# Recognition of an OB domain by an antibody Fv

The target is an OB domain-containing protein from Eubacteriales, possibly a single domain of it: MGKKGTEGESSNDKSSPKTETVSNEQAVETEVPTEAQIEYTAYTTDEMIDDLEANAMNATDKYKGKYIQVTGKLSNIDAQGSYISLSKEANDFTLLSVQCFIKTDEQKEAIKTMNKGDTITLKGKCTDVGEILGYTLNIDSIG

The starting Fv is: VH: QVQLVQSGAEVKKPGASVKVSCKASGYNFAGYFMHWVRQAPGQGLEWMGYIFPGYGYTKYNEKFRGKATMTSDTSASTAYMELSSLRSDDTAVYYCARNRPPATHLDYWGQGTTVTVSS VL: DIVMTQSPSTLSASVGDRVTITCKASQDIDDFLAWYQQKPGKAPKLLISDADTLQSGVPSRFSGSGSGTEFTLTISSLQPDDFATYFCQQDYYDLKTFGQGTKLEIK

Predicted complex (target, then binder):
Amino acid sequence: MGKKGTEGESSNDKSSPKTETVSNEQAVETEVPTEAQIEYTAYTTDEMIDDLEANAMNATDKYKGKYIQVTGKLSNIDAQGSYISLSKEANDFTLLSVQCFIKTDEQKEAIKTMNKGDTITLKGKCTDVGEILGYTLNIDSIG
Amino acid sequence: QVQLVQSGAEVKKPGASVKVSCKASGYNFAGYFMHWVRQAPGQGLEWMGYIFPGYGYTKYNEKFRGKATMTSDTSASTAYMELSSLRSDDTAVYYCARNRPPATHLDYWGQGTTVTVSS
Amino acid sequence: DIVMTQSPSTLSASVGDRVTITCKASQDIDDFLAWYQQKPGKAPKLLISDADTLQSGVPSRFSGSGSGTEFTLTISSLQPDDFATYFCQQDYYDLKTFGQGTKLEIK
Repeated sequence: MGKKGTEGESSNDKSSPKTETVSNEQAVETEVPTEAQIEYTAYTTDEMIDDLEANAMNATDKYKGKYIQVTGKLSNIDAQGSYISLSKEANDFTLLSVQCFIKTDEQKEAIKTMNKGDTITLKGKCTDVGEILGYTLNIDSIG
Repeated sequence: QVQLVQSGAEVKKPGASVKVSCKASGYNFAGYFMHWVRQAPGQGLEWMGYIFPGYGYTKYNEKFRGKATMTSDTSASTAYMELSSLRSDDTAVYYCARNRPPATHLDYWGQGTTVTVSS
Repeated sequence: DIVMTQSPSTLSASVGDRVTITCKASQDIDDFLAWYQQKPGKAPKLLISDADTLQSGVPSRFSGSGSGTEFTLTISSLQPDDFATYFCQQDYYDLKTFGQGTKLEIK
């Protein structure tokens, strides 16, 4: 229920480290730019939905706030262009899905080329695990 | 503008029931969760549960299972919470509040309905 | 259930003061935490979501920080309108729990 990742686009990674060490050091430091590397763990919508149906608390702990790569069947494209839904491959009678929120115009254009029933793979951050509608995810990239 | 307007204060005797309404406007009622939160006099906030109106699905805090029944009427954009078998410790202000998926925080609240149970 | 513990329970301060209210969660909730303000006789008002995201229309003197199990709400320069009770709320599980509240009173 209480879902996070809100208002359709505010994708926040709030797990950022607390770096409040204010140093008065005037050291000559040449910092090599550190490229943030996000490692995405691969899952299918089938296994995610099965986990949620088995134990919502365990599913929350496994997925919420995590960066994941999700592969599943495209079951809905929001007419207003806010999200797409990925569902289980074999079972069309569950309301549970992975709702993947569109963040950029580039993503929206990619989605316009898709059809319901397509198998879609995308990467993003899981922002909520809900017992009624399933997962929400902010899309980082498609493909 | 999003508004949640709740029904007026109620005074009830122990054993009675009360049904509180929360009329929503300014958004697509069926696409948002509606929560109920209570606040006993001088106490903090206590989450009671929610309803997803379009499908009528509910989840209750176990403390209130059997005490509260949450329903909705999408044609009237109104959520309801019925409290049964009232006792004096059901005296509280009852709030409705919504969240918009994928957001999970409660961004808009009704003004509250005071239910007083006294013998 | 995730227990949310606020401190202090009551805080007395003067207009212009900087105040900090803390909230501790009984388990790691990442940044899934909200702050609400409640004035007597009124509904709570959402101030901050996701630990540090200020809601539209909320004055910039309010800020939030923290992740994991410890969170703070800071008001940088108190105004008369800020004397109220503040609640934190974990937003990690569907079953929502609130801190017991911190009453901010005029000194």

The site combines a hydrophobic patch (target Leu95, Ile132 and Leu133), a strand surface (Phe101, Asp128 and Thr136), and a helix with its adjoining loop (Met57, Thr60, Asp61 and Lys64). VH covers the patch and strands, while VL meets the helix and loop.

Antibody residues are marked VH or VL and numbered sequentially along each chain. All structures and effects of replacements come from prediction, not experiment. Each mutant is compared with the parent sequence, the best design up to that point.

## 1. VH Pro102Ala

VH Pro102Ala is predicted to be neutral and is not retained. Alanine rests against target Phe101 and Thr136 as proline does, although the Fv shifts and VH Thr104 leaves target Asp128. The proline ring appears dispensable for this packing.

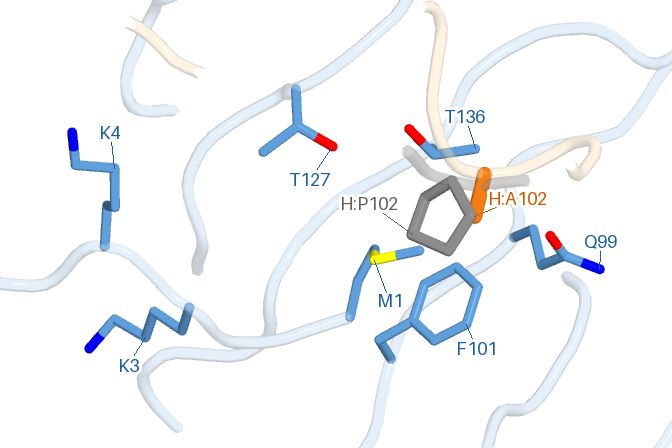
VH Pro102Ala near target Phe101 and Thr136, with the old side chain gray, the new one orange and target residues blue. Throughout, dashed lines are the polar contacts of just the one model drawn; the text follows the consensus of the predictions, so the two can differ.

## 2. VH Thr58Tyr and VL Tyr92Lys

Together, VH Thr58Tyr and VL Tyr92Lys are computed to be strongly unfavorable, and both are dropped. No reliable binding geometry emerges. In the parent sequence, VL Tyr92 lies against target Thr60 and Lys64 and hydrogen-bonds to Asp61, whereas VH Thr58 has no consistent partner. Losing that tyrosine is the likelier cause, though neither replacement is tested alone.

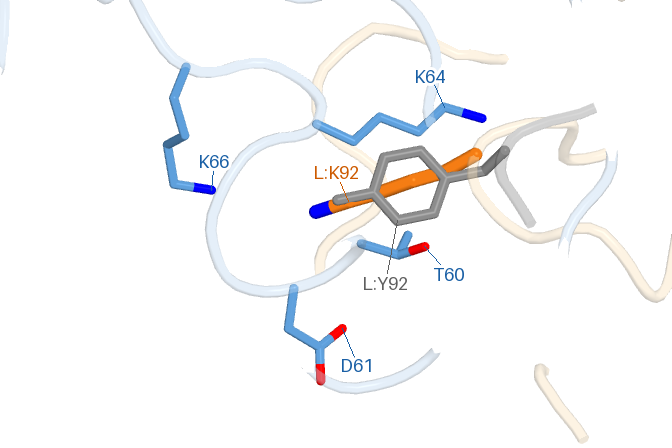
VL Tyr92Lys beside target Thr60, Asp61 and Lys64.

## 3. VL Phe32Glu

VL Phe32Glu is predicted to be very harmful and is discarded. Phenylalanine covers target Lys64 and Gly65, but the mutant cannot be placed with confidence. Although glutamate could pair with lysine, it may be costly to desolvate beside the already acidic VL Asp30 and Asp31.

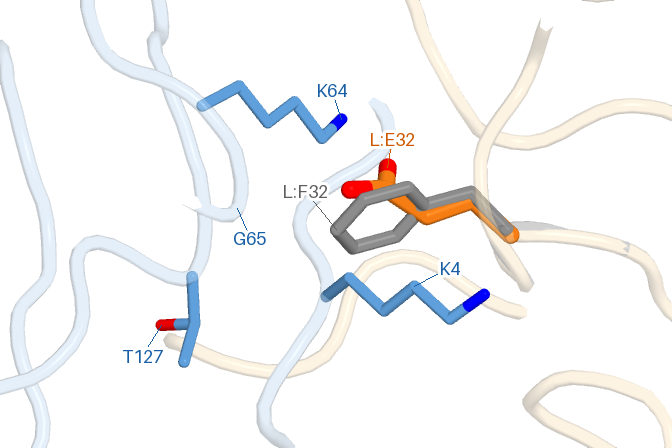
VL Phe32Glu, overlaid on the parent pose, near target Lys64, Gly65 and Thr127.

## 4. VH Phe52Tyr and VL Phe32Ser

The pairing of VH Phe52Tyr with VL Phe32Ser is predicted to be beneficial, giving a new parent sequence. VH Tyr52 keeps target Ile132 and Leu133 and also reaches Leu95. VL Ser32 trades aromatic packing for a hydrogen bond to target Lys64. Elsewhere, VH Pro102 gains contact with target Tyr83 and Gln99. Either replacement could account for the improvement.

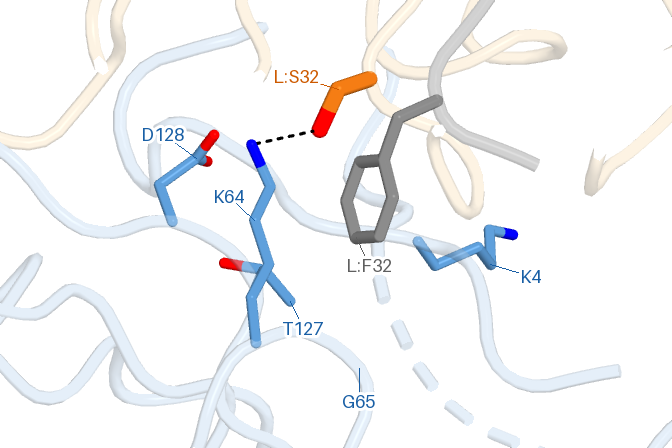
VL Phe32Ser near target Lys64, Gly65 and Thr127.

## 5. VH Asn99Gln

VH Asn99Gln is computed to be favorable and is carried forward. Neither amide touches the target consistently, so direct contacts do not explain the gain. The Fv shifts, perhaps because the longer side chain adjusts CDR-H3.

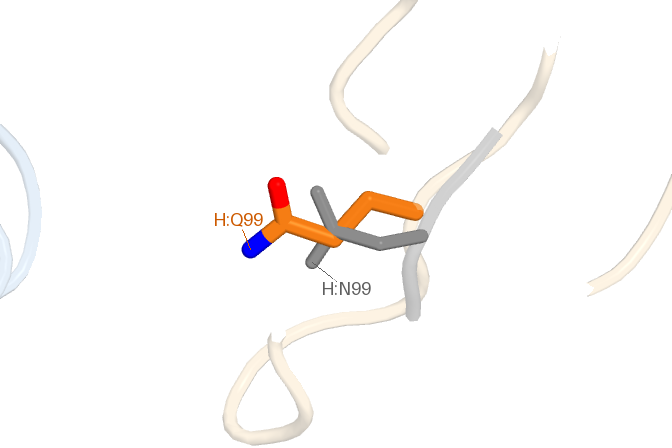
VH Asn99Gln, with no target residue close enough to be drawn.

## 6. VH Phe33Tyr and VH Tyr55Glu

Combining VH Phe33Tyr and VH Tyr55Glu is predicted to be severely deleterious, so the parent sequence stands. The Fv adopts a different orientation. Where VH Phe33 presses against target Ile132 and Leu133, tyrosine only grazes Leu133, and VH Glu55 loses the contact with target Leu95. Both replacements add polarity, which plausibly suits this hydrophobic patch poorly.

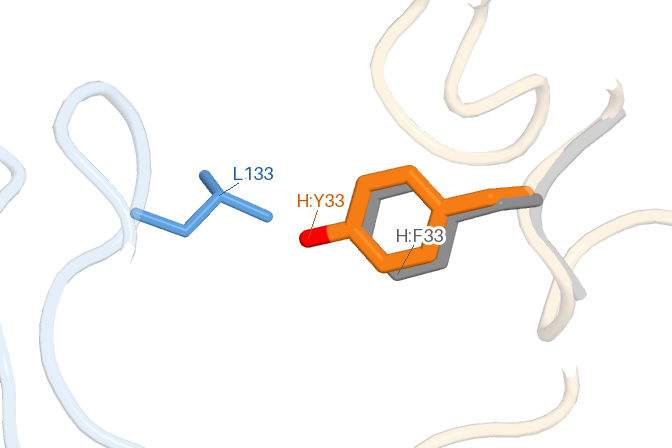
VH Phe33Tyr near target Leu133, with the parent overlaid on the new pose.

## 7. VH Tyr55Arg and VL Asp52Ser

The mutant bearing VH Tyr55Arg and VL Asp52Ser is computed to be unfavorable and is set aside. Arginine still meets target Leu95 in a shifted complex, and VL position 52 has no regular partner before or after. An aromatic ring may cover leucine better than a flexible, charged chain, but the contacts leave the cause open.

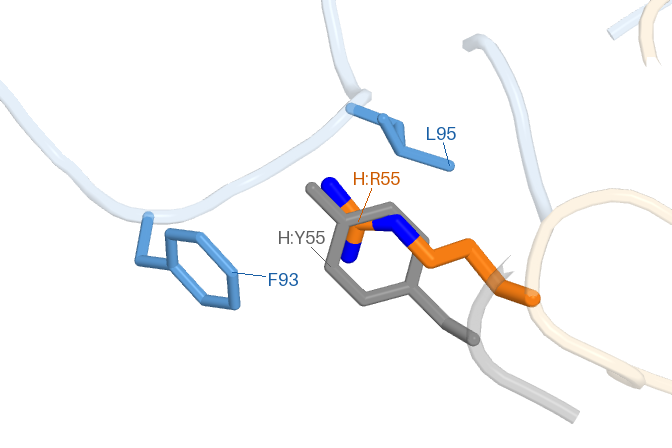
VH Tyr55Arg beside target Phe93 and Leu95.

## 8. VL Asp30Glu and VL Tyr93Trp

VL Asp30Glu with VL Tyr93Trp is predicted to be highly harmful, and neither is kept. In the parent sequence, VL Asp30 forms a salt bridge with target Lys125, while VL Tyr93 lies on target Met57 and Thr60 and hydrogen-bonds to Asp61. The mutant yields no dependable complex. Tryptophan's bulk and lack of a hydroxyl may be responsible, as may the longer acid.

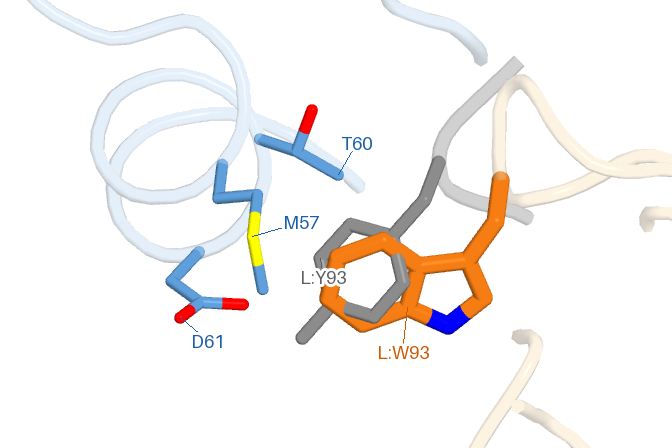
VL Tyr93Trp, overlaid on the parent pose, beside target Met57, Thr60 and Asp61.

## 9. VH Thr58Ala and VL Ser32Phe

VH Thr58Ala and the reversion VL Ser32Phe are jointly predicted to be helpful and enter the parent sequence. The restored ring gives up serine's hydrogen bond to cover target Lys64, Gly65 and Thr127, while VH position 58 still lacks a steady partner. As the Fv shifts, VH Pro102 leaves target Tyr83 and Gln99 and gains a backbone hydrogen bond with Thr127. The result hints that VH Tyr52 drives the gain in mutant 4, without isolating it.

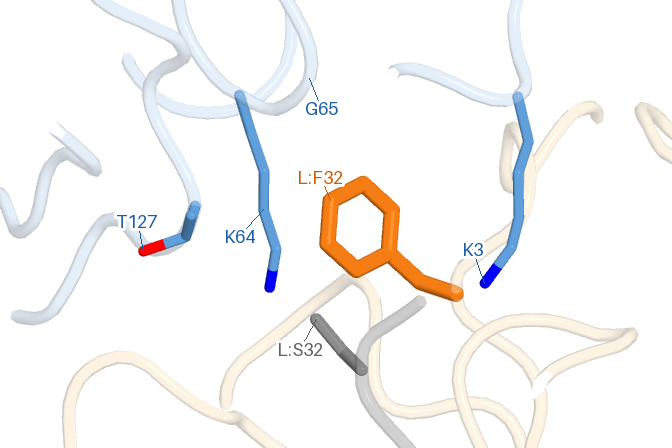
VL Ser32Phe near target Lys64, Gly65 and Thr127.

## 10. VH Pro101Tyr

VH Pro101Tyr is computed to be markedly unfavorable, and proline stays. Proline only brushes target Phe101, Leu133 and Thr136, whereas tyrosine packs against Phe101 and hydrogen-bonds to target Gln99. However, the Fv moves, separating VH Pro102 from its bond with target Thr127 and VH Tyr55 from target Leu133. These losses, perhaps with reduced loop rigidity, seem to outweigh the local gain.

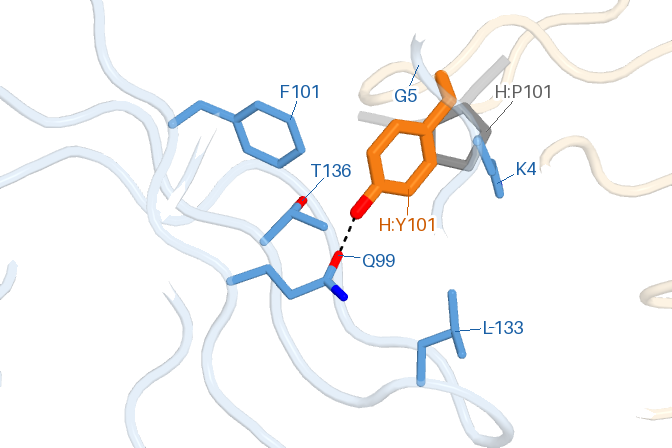
VH Pro101Tyr near target Gln99, Phe101 and Leu133, with the parent overlaid on the new pose.

## 11. VL Asp31Glu, VL Tyr93Arg and VL Lys96Arg

The combination of VL Asp31Glu, Tyr93Arg and Lys96Arg is predicted to be beneficial and is adopted. VL position 31 exchanges contact with target Lys3 for a salt bridge to Lys125. VL Arg93 pairs with target Asp61, touches Met57 and hydrogen-bonds to its backbone. VL Arg96 no longer shows lysine's close approach to the like-charged target Lys64. Better charge matching is a plausible shared explanation.

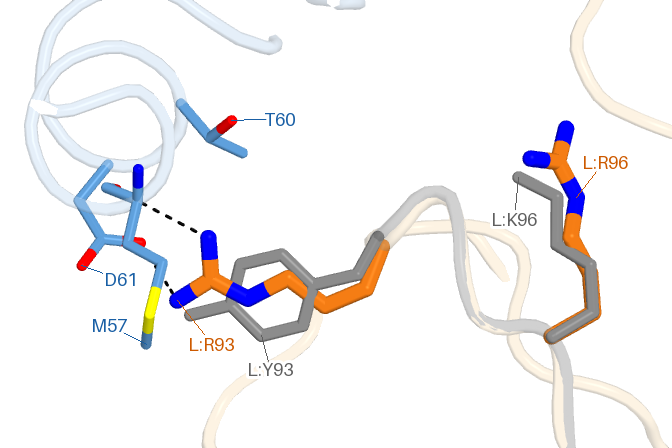
VL Tyr93Arg and Lys96Arg with target Met57, Thr60 and Asp61, the parent overlaid on the new pose.

## 12. VL Asp30His and VL Phe32Glu

Introduced together, VL Asp30His and VL Phe32Glu are predicted to be strongly deleterious and are rejected. The mutant has no well-defined placement. In the parent sequence, VL Asp30 merely skims target Lys64 and Gly65, while VL Phe32 covers both and Thr127. Mutant 3 points to glutamate as the probable cause.

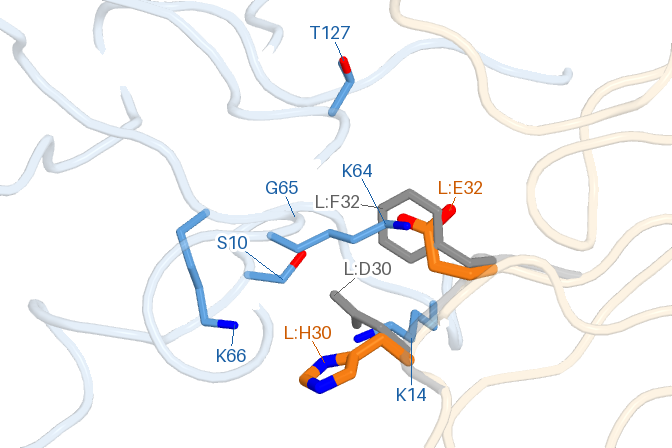
VL Asp30His and Phe32Glu, overlaid on the parent pose, near target Lys64, Gly65 and Thr127.

## 13. VH Tyr57Met and VL Arg93Tyr

VH Tyr57Met plus the reversion VL Arg93Tyr is computed to be favorable, and this mutant becomes the parent sequence. Flexible, nonpolar methionine preserves the contact with target Ile132. VL Tyr93 regains target Thr60 and replaces the Asp61 salt bridge with a hydrogen bond. Elsewhere, VH Tyr55 recovers target Leu95 and VH Gln99 hydrogen-bonds to target Asp128, although VL Asp94 approaches the like-charged target Glu131. The contributions of the two replacements cannot be separated.

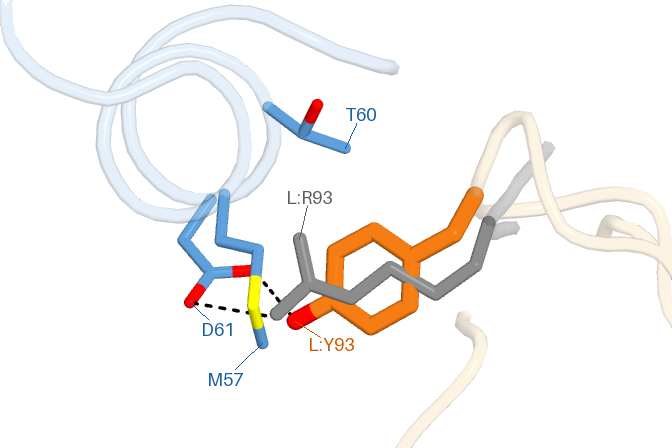
VL Arg93Tyr beside target Met57, Thr60 and Asp61.

## 14. VL Asp91Phe

VL Asp91Phe is predicted to be very harmful and is not adopted. The backbone hydrogen bond with target Lys64 survives, but the Fv shifts and VH Gln99 loses its bond to target Asp128. The bulky ring may disturb neighboring loops, though the contacts explain so large an effect only partly.

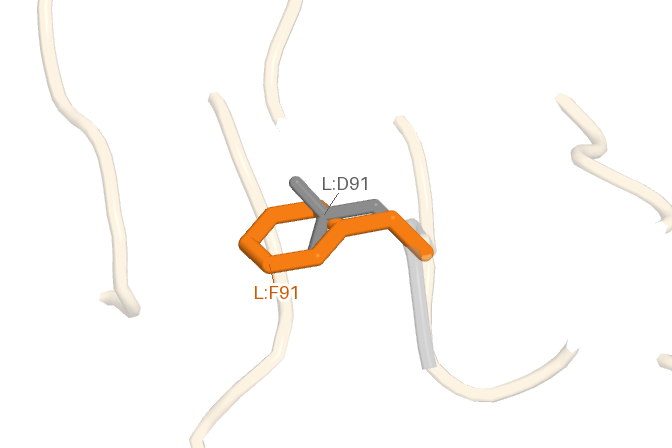
VL Asp91Phe, with the parent overlaid on the new pose and no target residue close enough to be drawn.

## The resulting design and the target's preferences

Mutant 13 is the best of the series, predicted to be far more favorable than the start and modelled with a confident interface: VH: QVQLVQSGAEVKKPGASVKVSCKASGYNFAGYFMHWVRQAPGQGLEWMGYIYPGYGMAKYNEKFRGKATMTSDTSASTAYMELSSLRSDDTAVYYCARQRPPATHLDYWGQGTTVTVSS VL: DIVMTQSPSTLSASVGDRVTITCKASQDIDEFLAWYQQKPGKAPKLLISDADTLQSGVPSRFSGSGSGTEFTLTISSLQPDDFATYFCQQDYYDLRTFGQGTKLEIK

It carries VH Phe52Tyr, Tyr57Met, Thr58Ala and Asn99Gln, with VL Asp31Glu and Lys96Arg.

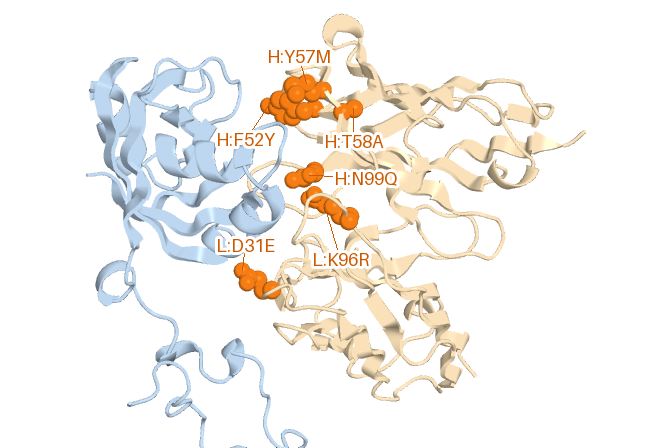
The final complex, with the target pale blue, the Fv pale orange and side chains that differ from the start as orange spheres.

Over target Leu95, Ile132 and Leu133, the predictions favor aromatic or nonpolar side chains at VH 33, 50, 52, 55 and 57. Against the strands, they favor proline at VH 101, a compact residue at VH 102 and glutamine at VH 99. Around the helix and target Lys64, the preferred arrangement is VL Phe32 with tyrosines at VL 92 and 93 that hydrogen-bond to target Asp61, although serine at VL 32 and arginine at VL 93 also occur in improved mutants. Modelled salt bridges join VH Lys59 to target Glu131 and VL Glu31 to target Lys125.

The clearest things to avoid are glutamate at VL 32, tyrosine at VH 101 and phenylalanine at VL 91. Less certainly, because they appear only in combinations, the predictions disfavor charge at VH 55, tyrosine at VH 33, lysine at VL 92 and tryptophan at VL 93.